# Nanobody mutations at the helical face of an Enterobacteriaceae prophage protein

Target, a prophage protein from Enterobacteriaceae (possibly a single domain of it): MRDDRFNSLKQEFSGVPDDAADALSSISEIMRVAFFFLCTDERRDTGLNILDIAANYADFVTEAVLRKTTDGD

Starting binder, a 118-residue nanobody (VHH): QVQLVETGGGLVQPGGSLKLSCAASGSISSLLSVGWYRQAPGKQRELVATMTGRGVIISEDSVKGRFTISRDNAKNTVYLQMNSLKPEDTAVYYCNAIEYDGTYPEYWGQGTQVTVSS

Computed backbone of the complex, before any changes:
Amino acid sequence: MRDDRFNSLKQEFSGVPDDAADALSSISEIMRVAFFFLCTDERRDTGLNILDIAANYADFVTEAVLRKTTDGD
Amino acid sequence: QVQLVETGGGLVQPGGSLKLSCAASGSISSLLSVGWYRQAPGKQRELVATMTGRGVIISEDSVKGRFTISRDNAKNTVYLQMNSLKPEDTAVYYCNAIEYDGTYPEYWGQGTQVTVSS
Repeated sequence: MRDDRFNSLKQEFSGVPDDAADALSSISEIMRVAFFFLCTDERRDTGLNILDIAANYADFVTEAVLRKTTDGD
Repeated sequence: QVQLVETGGGLVQPGGSLKLSCAASGSISSLLSVGWYRQAPGKQRELVATMTGRGVIISEDSVKGRFTISRDNAKNTVYLQMNSLKPEDTAVYYCNAIEYDGTYPEYWGQGTQVTVSS
């Protein structure tokens, strides 16, 4: 992942968990919100946008974890 | 059975600020989400900003950087700080909650009018 994209995601998800266990719980919660909206005809586009947020959060956490394990020596 | 009561609406000049409050009858941190929608005349009700039980914020792009959603779990209250208000922000603002259970019950407040006009 490019540093500018990672920094943008970091800003978007500031104040939320970036450890894997808490982040998975938050992603699950966002996906349930997205599913609720996708099942409502007039809110379908909003549901798709929320699902994209869940995917970007997963990308952010994955990259944050990888940077912690590959940074150093 | 969650009751939601909005306060803080009113008339404000362009560039002004308002803070909306939504008092909930129960714990807001146990809800799937709690947040704000708006409906302008002749338009569909649209999401403005919502916060999940774990604190994840979902906002419409047109309000990012201008509107800030926050909460006080001890008071079971959700806030919408609206800055740099524009005439296109004129709408009825509704508090909305979704319970975290198998049927996802949805609750709405009565709405509070926000009017941005010179």

The site lay mainly on the target's helices, where hydrophobic residues such as Ile30, Val33, Phe36 and Ile50 were flanked by Glu29, Arg32 and the loop residue Arg43. In the starting binder, CDR1 met target Arg32 and Val33, CDR2 gathered around target Glu29, and CDR3 reached target Arg32, Phe36 and Arg43. Residues are numbered sequentially along each chain, not by an antibody scheme.

All structures and changes in binding reported here were predicted, and none was measured.

## CDR3 beside target Arg32 and Phe36

In round 1, the predicted effect of I98L on binding was favorable, and the mutation was carried forward. Binder Ile98 had rested against target Phe36, and Leu98 did the same. Leucine branches farther from the backbone and may have fitted the aromatic ring more comfortably, although the contacts alone did not explain the gain.

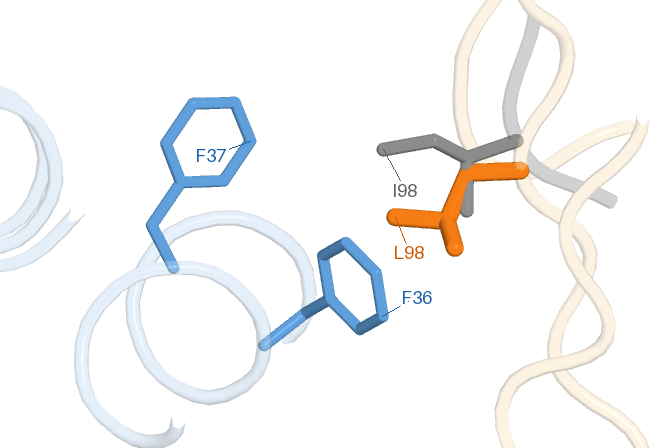
Close-up of I98L with target Phe36 and Phe37; in all close-ups the old side chain is gray, the new one orange and the target's residues blue. Each close-up shows one of several predicted models, with close polar atoms joined by dashes; the description keeps to bonds found in a majority of the models.

Applied to the best design so far in round 2, G102D was predicted to disfavor binding and was not kept. Binder Gly102 had made no steady contact, and Asp102 only grazed target Arg32. The opposite charges formed no salt bridge, so the loop may have given up glycine's flexibility for little return.

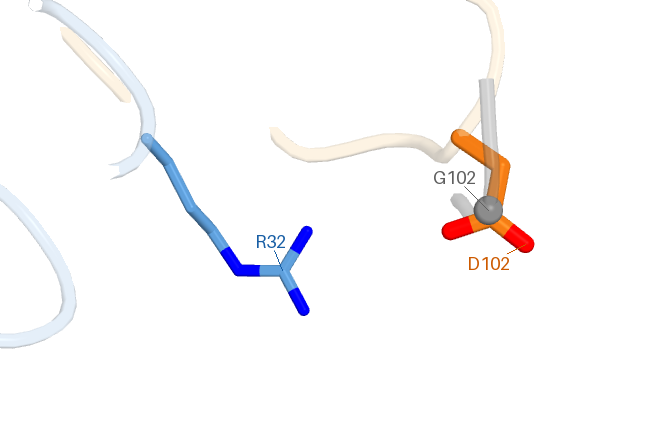
Close-up of G102D with target Arg32.

## CDR1 and CDR2 across the helices

Round 3 combined L32E and I58K, which were expected to leave the binder far less able to bind and were discarded. Binder Leu32 had lain against target Glu29, Arg32 and Val33, and binder Ile58 against target Ile50. The variant could not be placed on the target with confidence. Both mutations put a charge where a hydrophobic contact had been, a plausible cost, but their effects could not be separated.

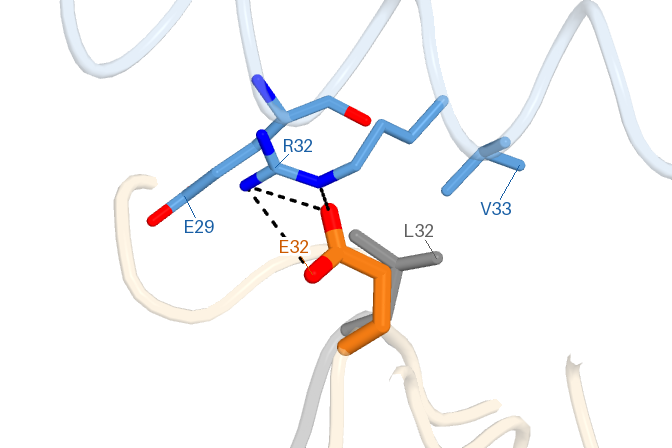
Close-up of L32E with target Glu29, Arg32 and Val33.

Round 4 examined S33R with R54F, a pair that severely impaired predicted binding and was dropped. Binder Ser33 had only brushed target Val33, while binder Arg54 had touched target Ser25, Ser26 and Glu29, with a backbone hydrogen bond to the last. Again no reliable pose emerged. A long, charged side chain may have been hard to accommodate beside target Val33, but neither mutation was tested alone.

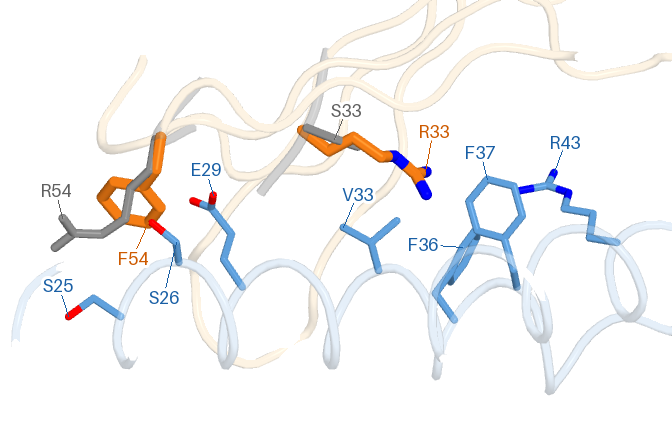
Close-up of S33R and R54F, with the variant laid onto the earlier design's pose, showing target Ser25, Ser26, Glu29, Val33, Phe36, Phe37 and Arg43.

In round 5, I58H brought no real departure in predicted affinity from the best design so far and was not adopted. Binder His58 preserved the isoleucine's contact with target Ile50 and added target Ile53. Elsewhere, binder Thr52 reached target Ile30, while binder Leu47 lost target Phe37. These gains and losses may have offset one another.

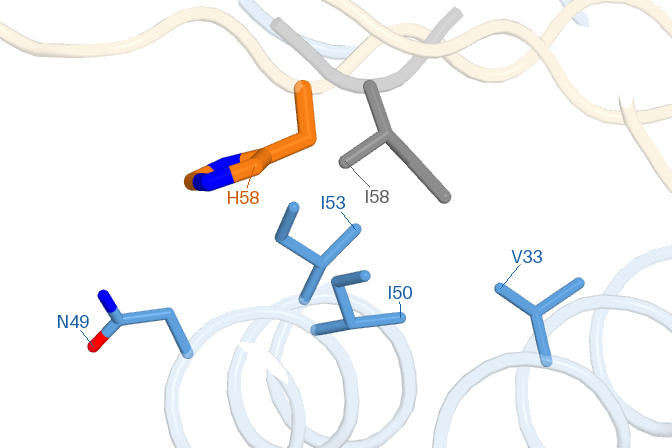
Close-up of I58H with target Val33, Asn49, Ile50 and Ile53.

## CDR3 and its neighbors, from target Glu29 to Arg43

In round 6, the computed effect of Y104I on binding was essentially null, and tyrosine was retained. Binder Tyr104 had spanned target Arg32, Phe35 and Phe36, and Ile104 kept Arg32 and Phe36. Framework Tyr37 of the binder also lost its contact and hydrogen bond with target Arg43. An aromatic ring at position 104 thus appeared dispensable in this variant.

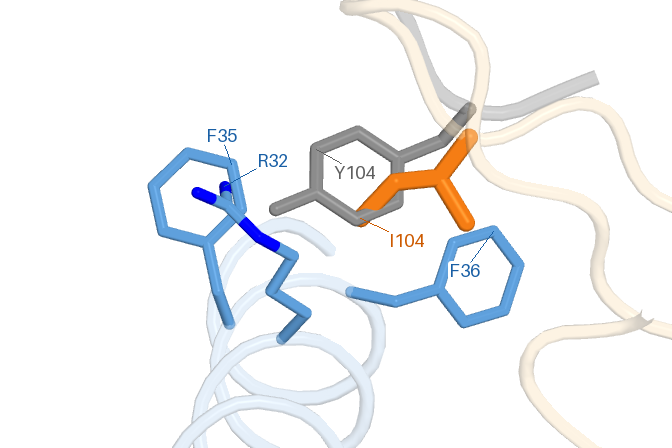
Close-up of Y104I with target Arg32, Phe35 and Phe36.

Introduced in round 7, E106I was predicted to disfavor binding strongly and was rejected. Binder Glu106 had leaned on target Phe36 and formed a salt bridge with target Arg43, whereas Ile106 merely skimmed Arg43. In the framework, binder Tyr37 exchanged target Arg43 for Phe37, and binder Leu47 lost target Phe37. Round 6 had tolerated the loss of the Tyr37 hydrogen bond, so the likelier cause was removal of the glutamate, which both countered the arginine's charge and covered part of the ring.

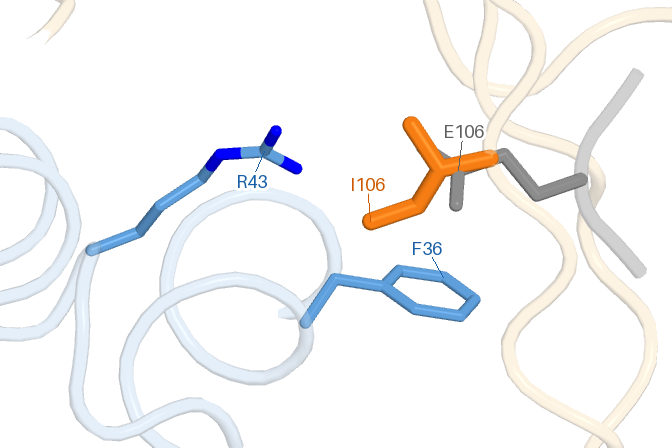
Close-up of E106I with target Phe36 and Arg43.

The Y104L variant of round 8 was expected to be less able to bind and was set aside. Binder Leu104 lost the tyrosine's contacts with target Arg32 and Phe35 and scarcely reached Phe36. Binder Tyr37 again moved from target Arg43 to Phe37, and binder Gly53 lost its backbone hydrogen bond to target Glu29, although binder Tyr100 gained contact there. Since the equally large isoleucine had been tolerated, shape probably mattered at position 104 as well as hydrophobicity.

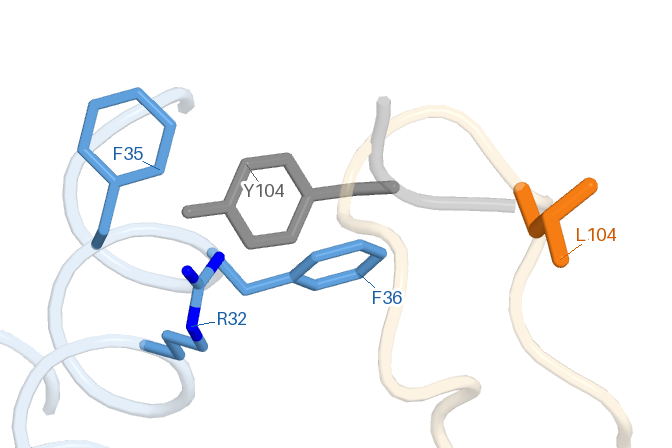
Close-up of Y104L with target Arg32, Phe35 and Phe36.

Round 9 tested R54L with Y100I, which together impaired predicted binding and were not kept. Binder Leu54 reproduced the arginine's contacts with target Ser25, Ser26 and Glu29, including the backbone hydrogen bond. Binder Ile100 stayed against target Arg32 but could not supply the tyrosine's hydrogen bond, and binder Tyr104 formed one to Arg32 instead. The missing hydroxyl at position 100 was a plausible cause, but so was the loss of positive charge near target Glu29.

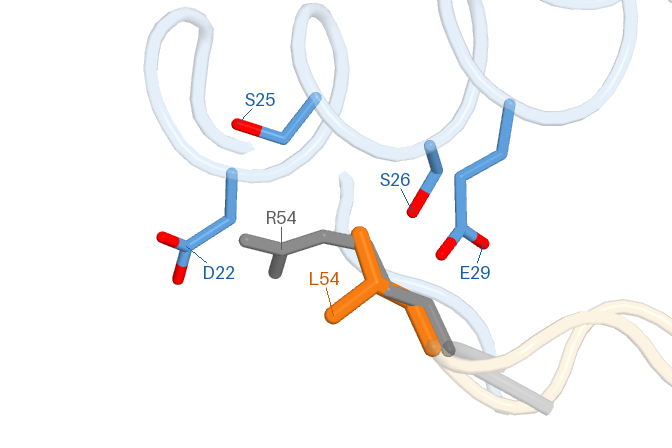
Close-up of R54L with target Asp22, Ser25, Ser26 and Glu29.

In round 10, L98A with Y104V gave a decline in predicted affinity from the best design so far, and neither was adopted. Binder Ala98 still touched target Phe36, but Val104 had no steady contact where tyrosine had met target Arg32, Phe35 and Phe36. Binder Leu32 also lost target Glu29. Shrinking both side chains probably left Phe36 less well covered, though the share of each was unknown.

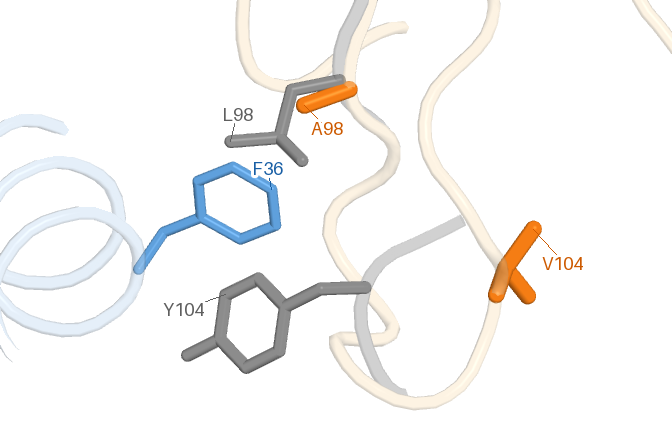
Close-up of L98A and Y104V, with the old binder laid onto the new pose, showing target Phe36.

In round 11, the predicted effect of Y104F on binding was negligible, so tyrosine stayed. Binder Phe104 kept the contacts with target Arg32, Phe35 and Phe36, suggesting that the hydroxyl contributed little. Binder Ile58 gained target Ile53, and binder Tyr37 lost its hydrogen bond to target Arg43. Both tolerated replacements at position 104 had stayed in contact with target Arg32 and Phe36.

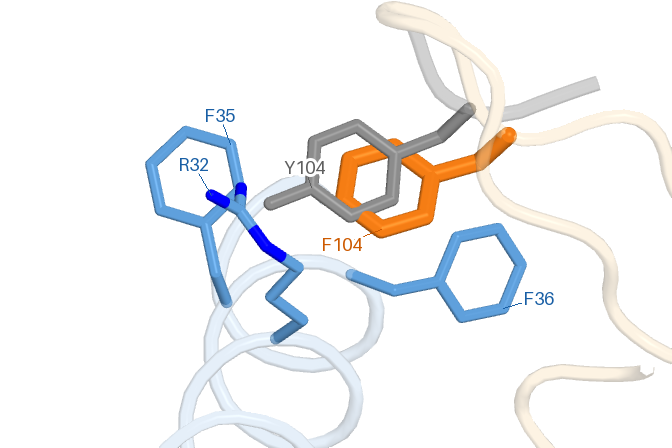
Close-up of Y104F with target Arg32, Phe35 and Phe36.

## CDR2 and the surfaces around target Glu29

Applied together in round 12, G53R and G55V were predicted to favor binding, and both were carried forward. Binder Gly53 had offered target Glu29 only a backbone hydrogen bond, whereas Arg53 lay along it and formed a salt bridge. Binder Val55 met target Ile30, where glycine had made no steady contact.

The surrounding contacts also shifted. Binder Thr52 gained target Ile30 but lost its hydrogen bond to Glu29, binder Arg54 moved from target Ser25 toward Pro17 and Asp22, and binder Tyr37 lost its side-on contact with target Arg43. Charge pairing and added hydrophobic burial could each have helped, and neither mutation could be credited alone.

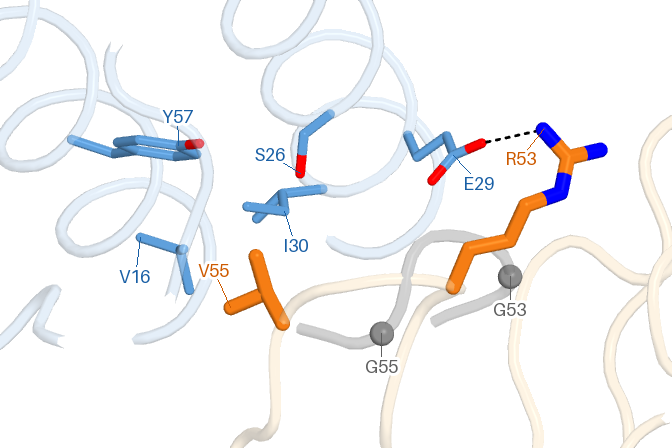
Close-up of G53R and G55V, with the old binder laid onto the new pose, showing target Val16, Ser26, Glu29, Ile30 and Tyr57.

The R54K variant of round 13 was expected to be about as able to bind as the best design so far and was not adopted. Binder Arg54 had touched target Pro17 and formed a salt bridge with target Asp22, and Lys54 kept only Pro17. The salt bridge therefore seemed to add little, as is common for ion pairs exposed to water.

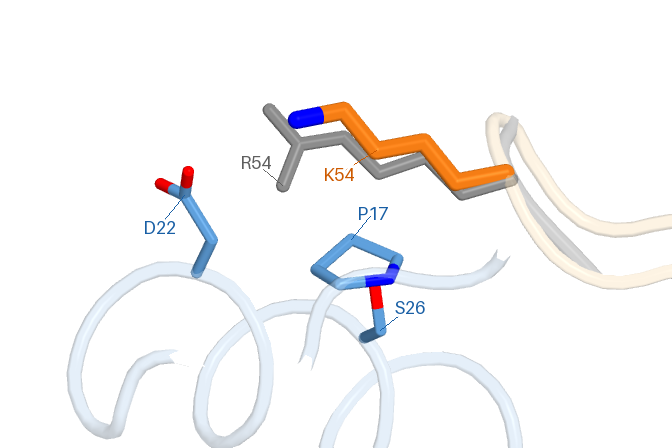
Close-up of R54K with target Pro17, Asp22 and Ser26.

Round 14 examined L32R, which sharply impaired predicted binding and was discarded. Binder Leu32 had nestled among target Glu29, Arg32 and Val33, but the new arginine sat close to the target's own Arg32, setting like charges together. Binder Tyr100 lost its hydrogen bond to that residue. In CDR2, binder Arg54 lost target Pro17, Val55 gained target Val16, and Ile57 exchanged target Ile53 for Val33. Repulsion and the loss of a hydrophobic contact probably both contributed. Together with round 3, this suggested that position 32 was poorly suited to charge, although the glutamate had not been tested alone.

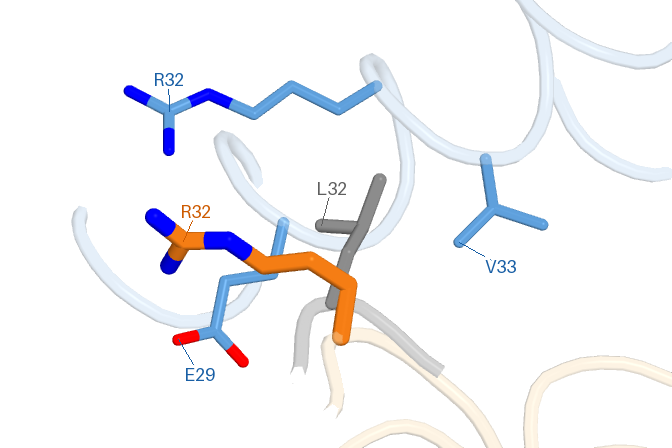
Close-up of L32R with target Glu29, Arg32 and Val33.

In round 15, R54Y gave an improvement in predicted affinity over the best design so far and was carried forward. Binder Tyr54 kept the contact with target Pro17 and gave up the salt bridge to Asp22, while binder Arg53 gained a hydrogen bond to target Ser25. Aromatic rings often stack well against proline, which may explain why tyrosine helped where lysine had not. The new hydrogen bond may also have contributed. Phenylalanine in round 4 was not a comparable test, since it came with S33R and preceded the shift toward Pro17.

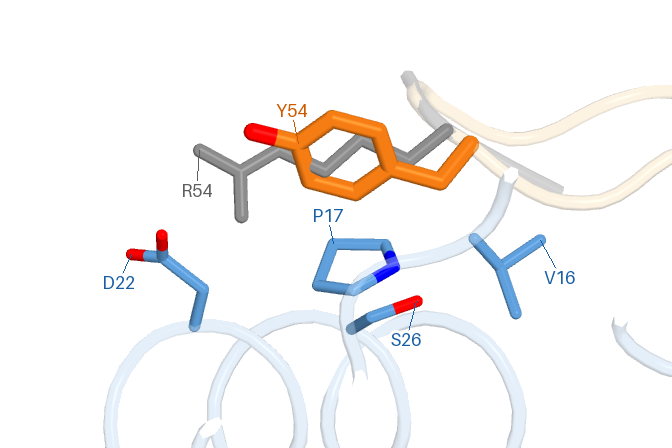
Close-up of R54Y with target Val16, Pro17, Asp22 and Ser26.

In round 16, the computed effect of I57Y on binding was close to null, and isoleucine was retained. Binder Ile57 had rested on target Ile50 and Ile53. The tyrosine kept both, extended to target Thr46 and Asn49, and hydrogen-bonded to Asn49, while binder Tyr54 gained target Val16. The contacts did not explain why this broader footprint brought no predicted benefit.

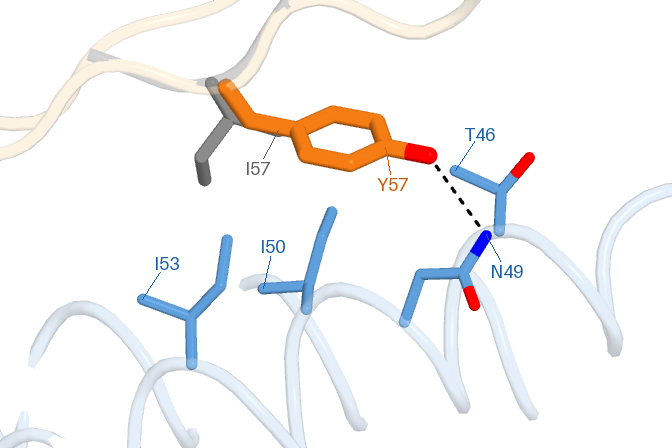
Close-up of I57Y with target Thr46, Asn49, Ile50 and Ile53.

Applied together in round 17, R53I and Y104D were predicted to disfavor binding and were not kept. Binder Ile53 lost the arginine's salt bridge to target Glu29 and hydrogen bond to Ser25, remaining only marginally in touch with Glu29. Binder Asp104 made no steady contact in place of the tyrosine's hold on target Arg32, Phe35 and Phe36. Binder Tyr100 switched its hydrogen bond from target Arg32 to Glu29, and binder Pro105 reached target Phe36. Either mutation could have accounted for the decline.

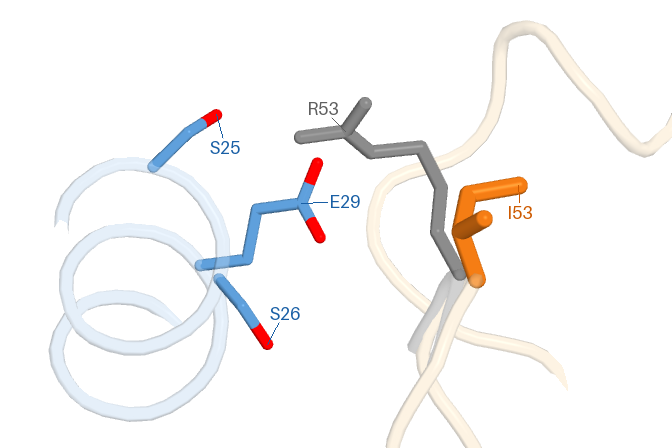
Close-up of R53I with target Ser25, Ser26 and Glu29.

## The assembled interface

The best design overall was that of round 15, carrying I98L, G53R, G55V and R54Y. Its predicted binding was far better than that of the starting nanobody, and its interface was modelled with confidence.

Final binder: QVQLVETGGGLVQPGGSLKLSCAASGSISSLLSVGWYRQAPGKQRELVATMTRYVVIISEDSVKGRFTISRDNAKNTVYLQMNSLKPEDTAVYYCNALEYDGTYPEYWGQGTQVTVSS

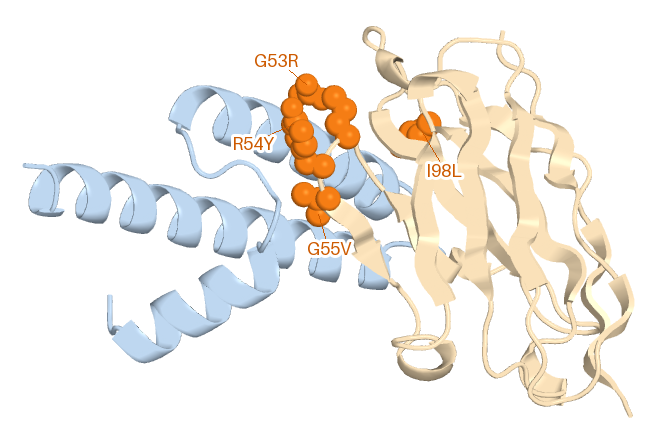
The whole final complex, with the target pale blue, the binder pale orange and the side chains that differ from the start as orange spheres.

## What the target asks of a binder

The predictions favored hydrophobic cover over target Val33 and Phe36, supplied by binder Leu32 and Leu98. Binder position 104 needed a side chain that reached both target Arg32 and Phe36, as tyrosine, phenylalanine and isoleucine did. Beside these, the models favored Glu106 paired with target Arg43. Tyr100 hydrogen-bonded to target Arg32, although its contribution was never isolated.

In CDR2, the predictions favored the combination of Arg53 against target Glu29 and Val55 against target Ile30 and Tyr57, followed by tyrosine at position 54 against target Pro17. Isoleucine at binder position 57 was sufficient for target Ile50 and Ile53.

Among single mutations, the predictions argued most strongly against a positive charge at binder position 32 and a hydrophobic replacement for Glu106. They also disfavored aspartate at position 102 and side chains at 104 that fell away from the target. Extra contacts alone did not ensure better predicted binding.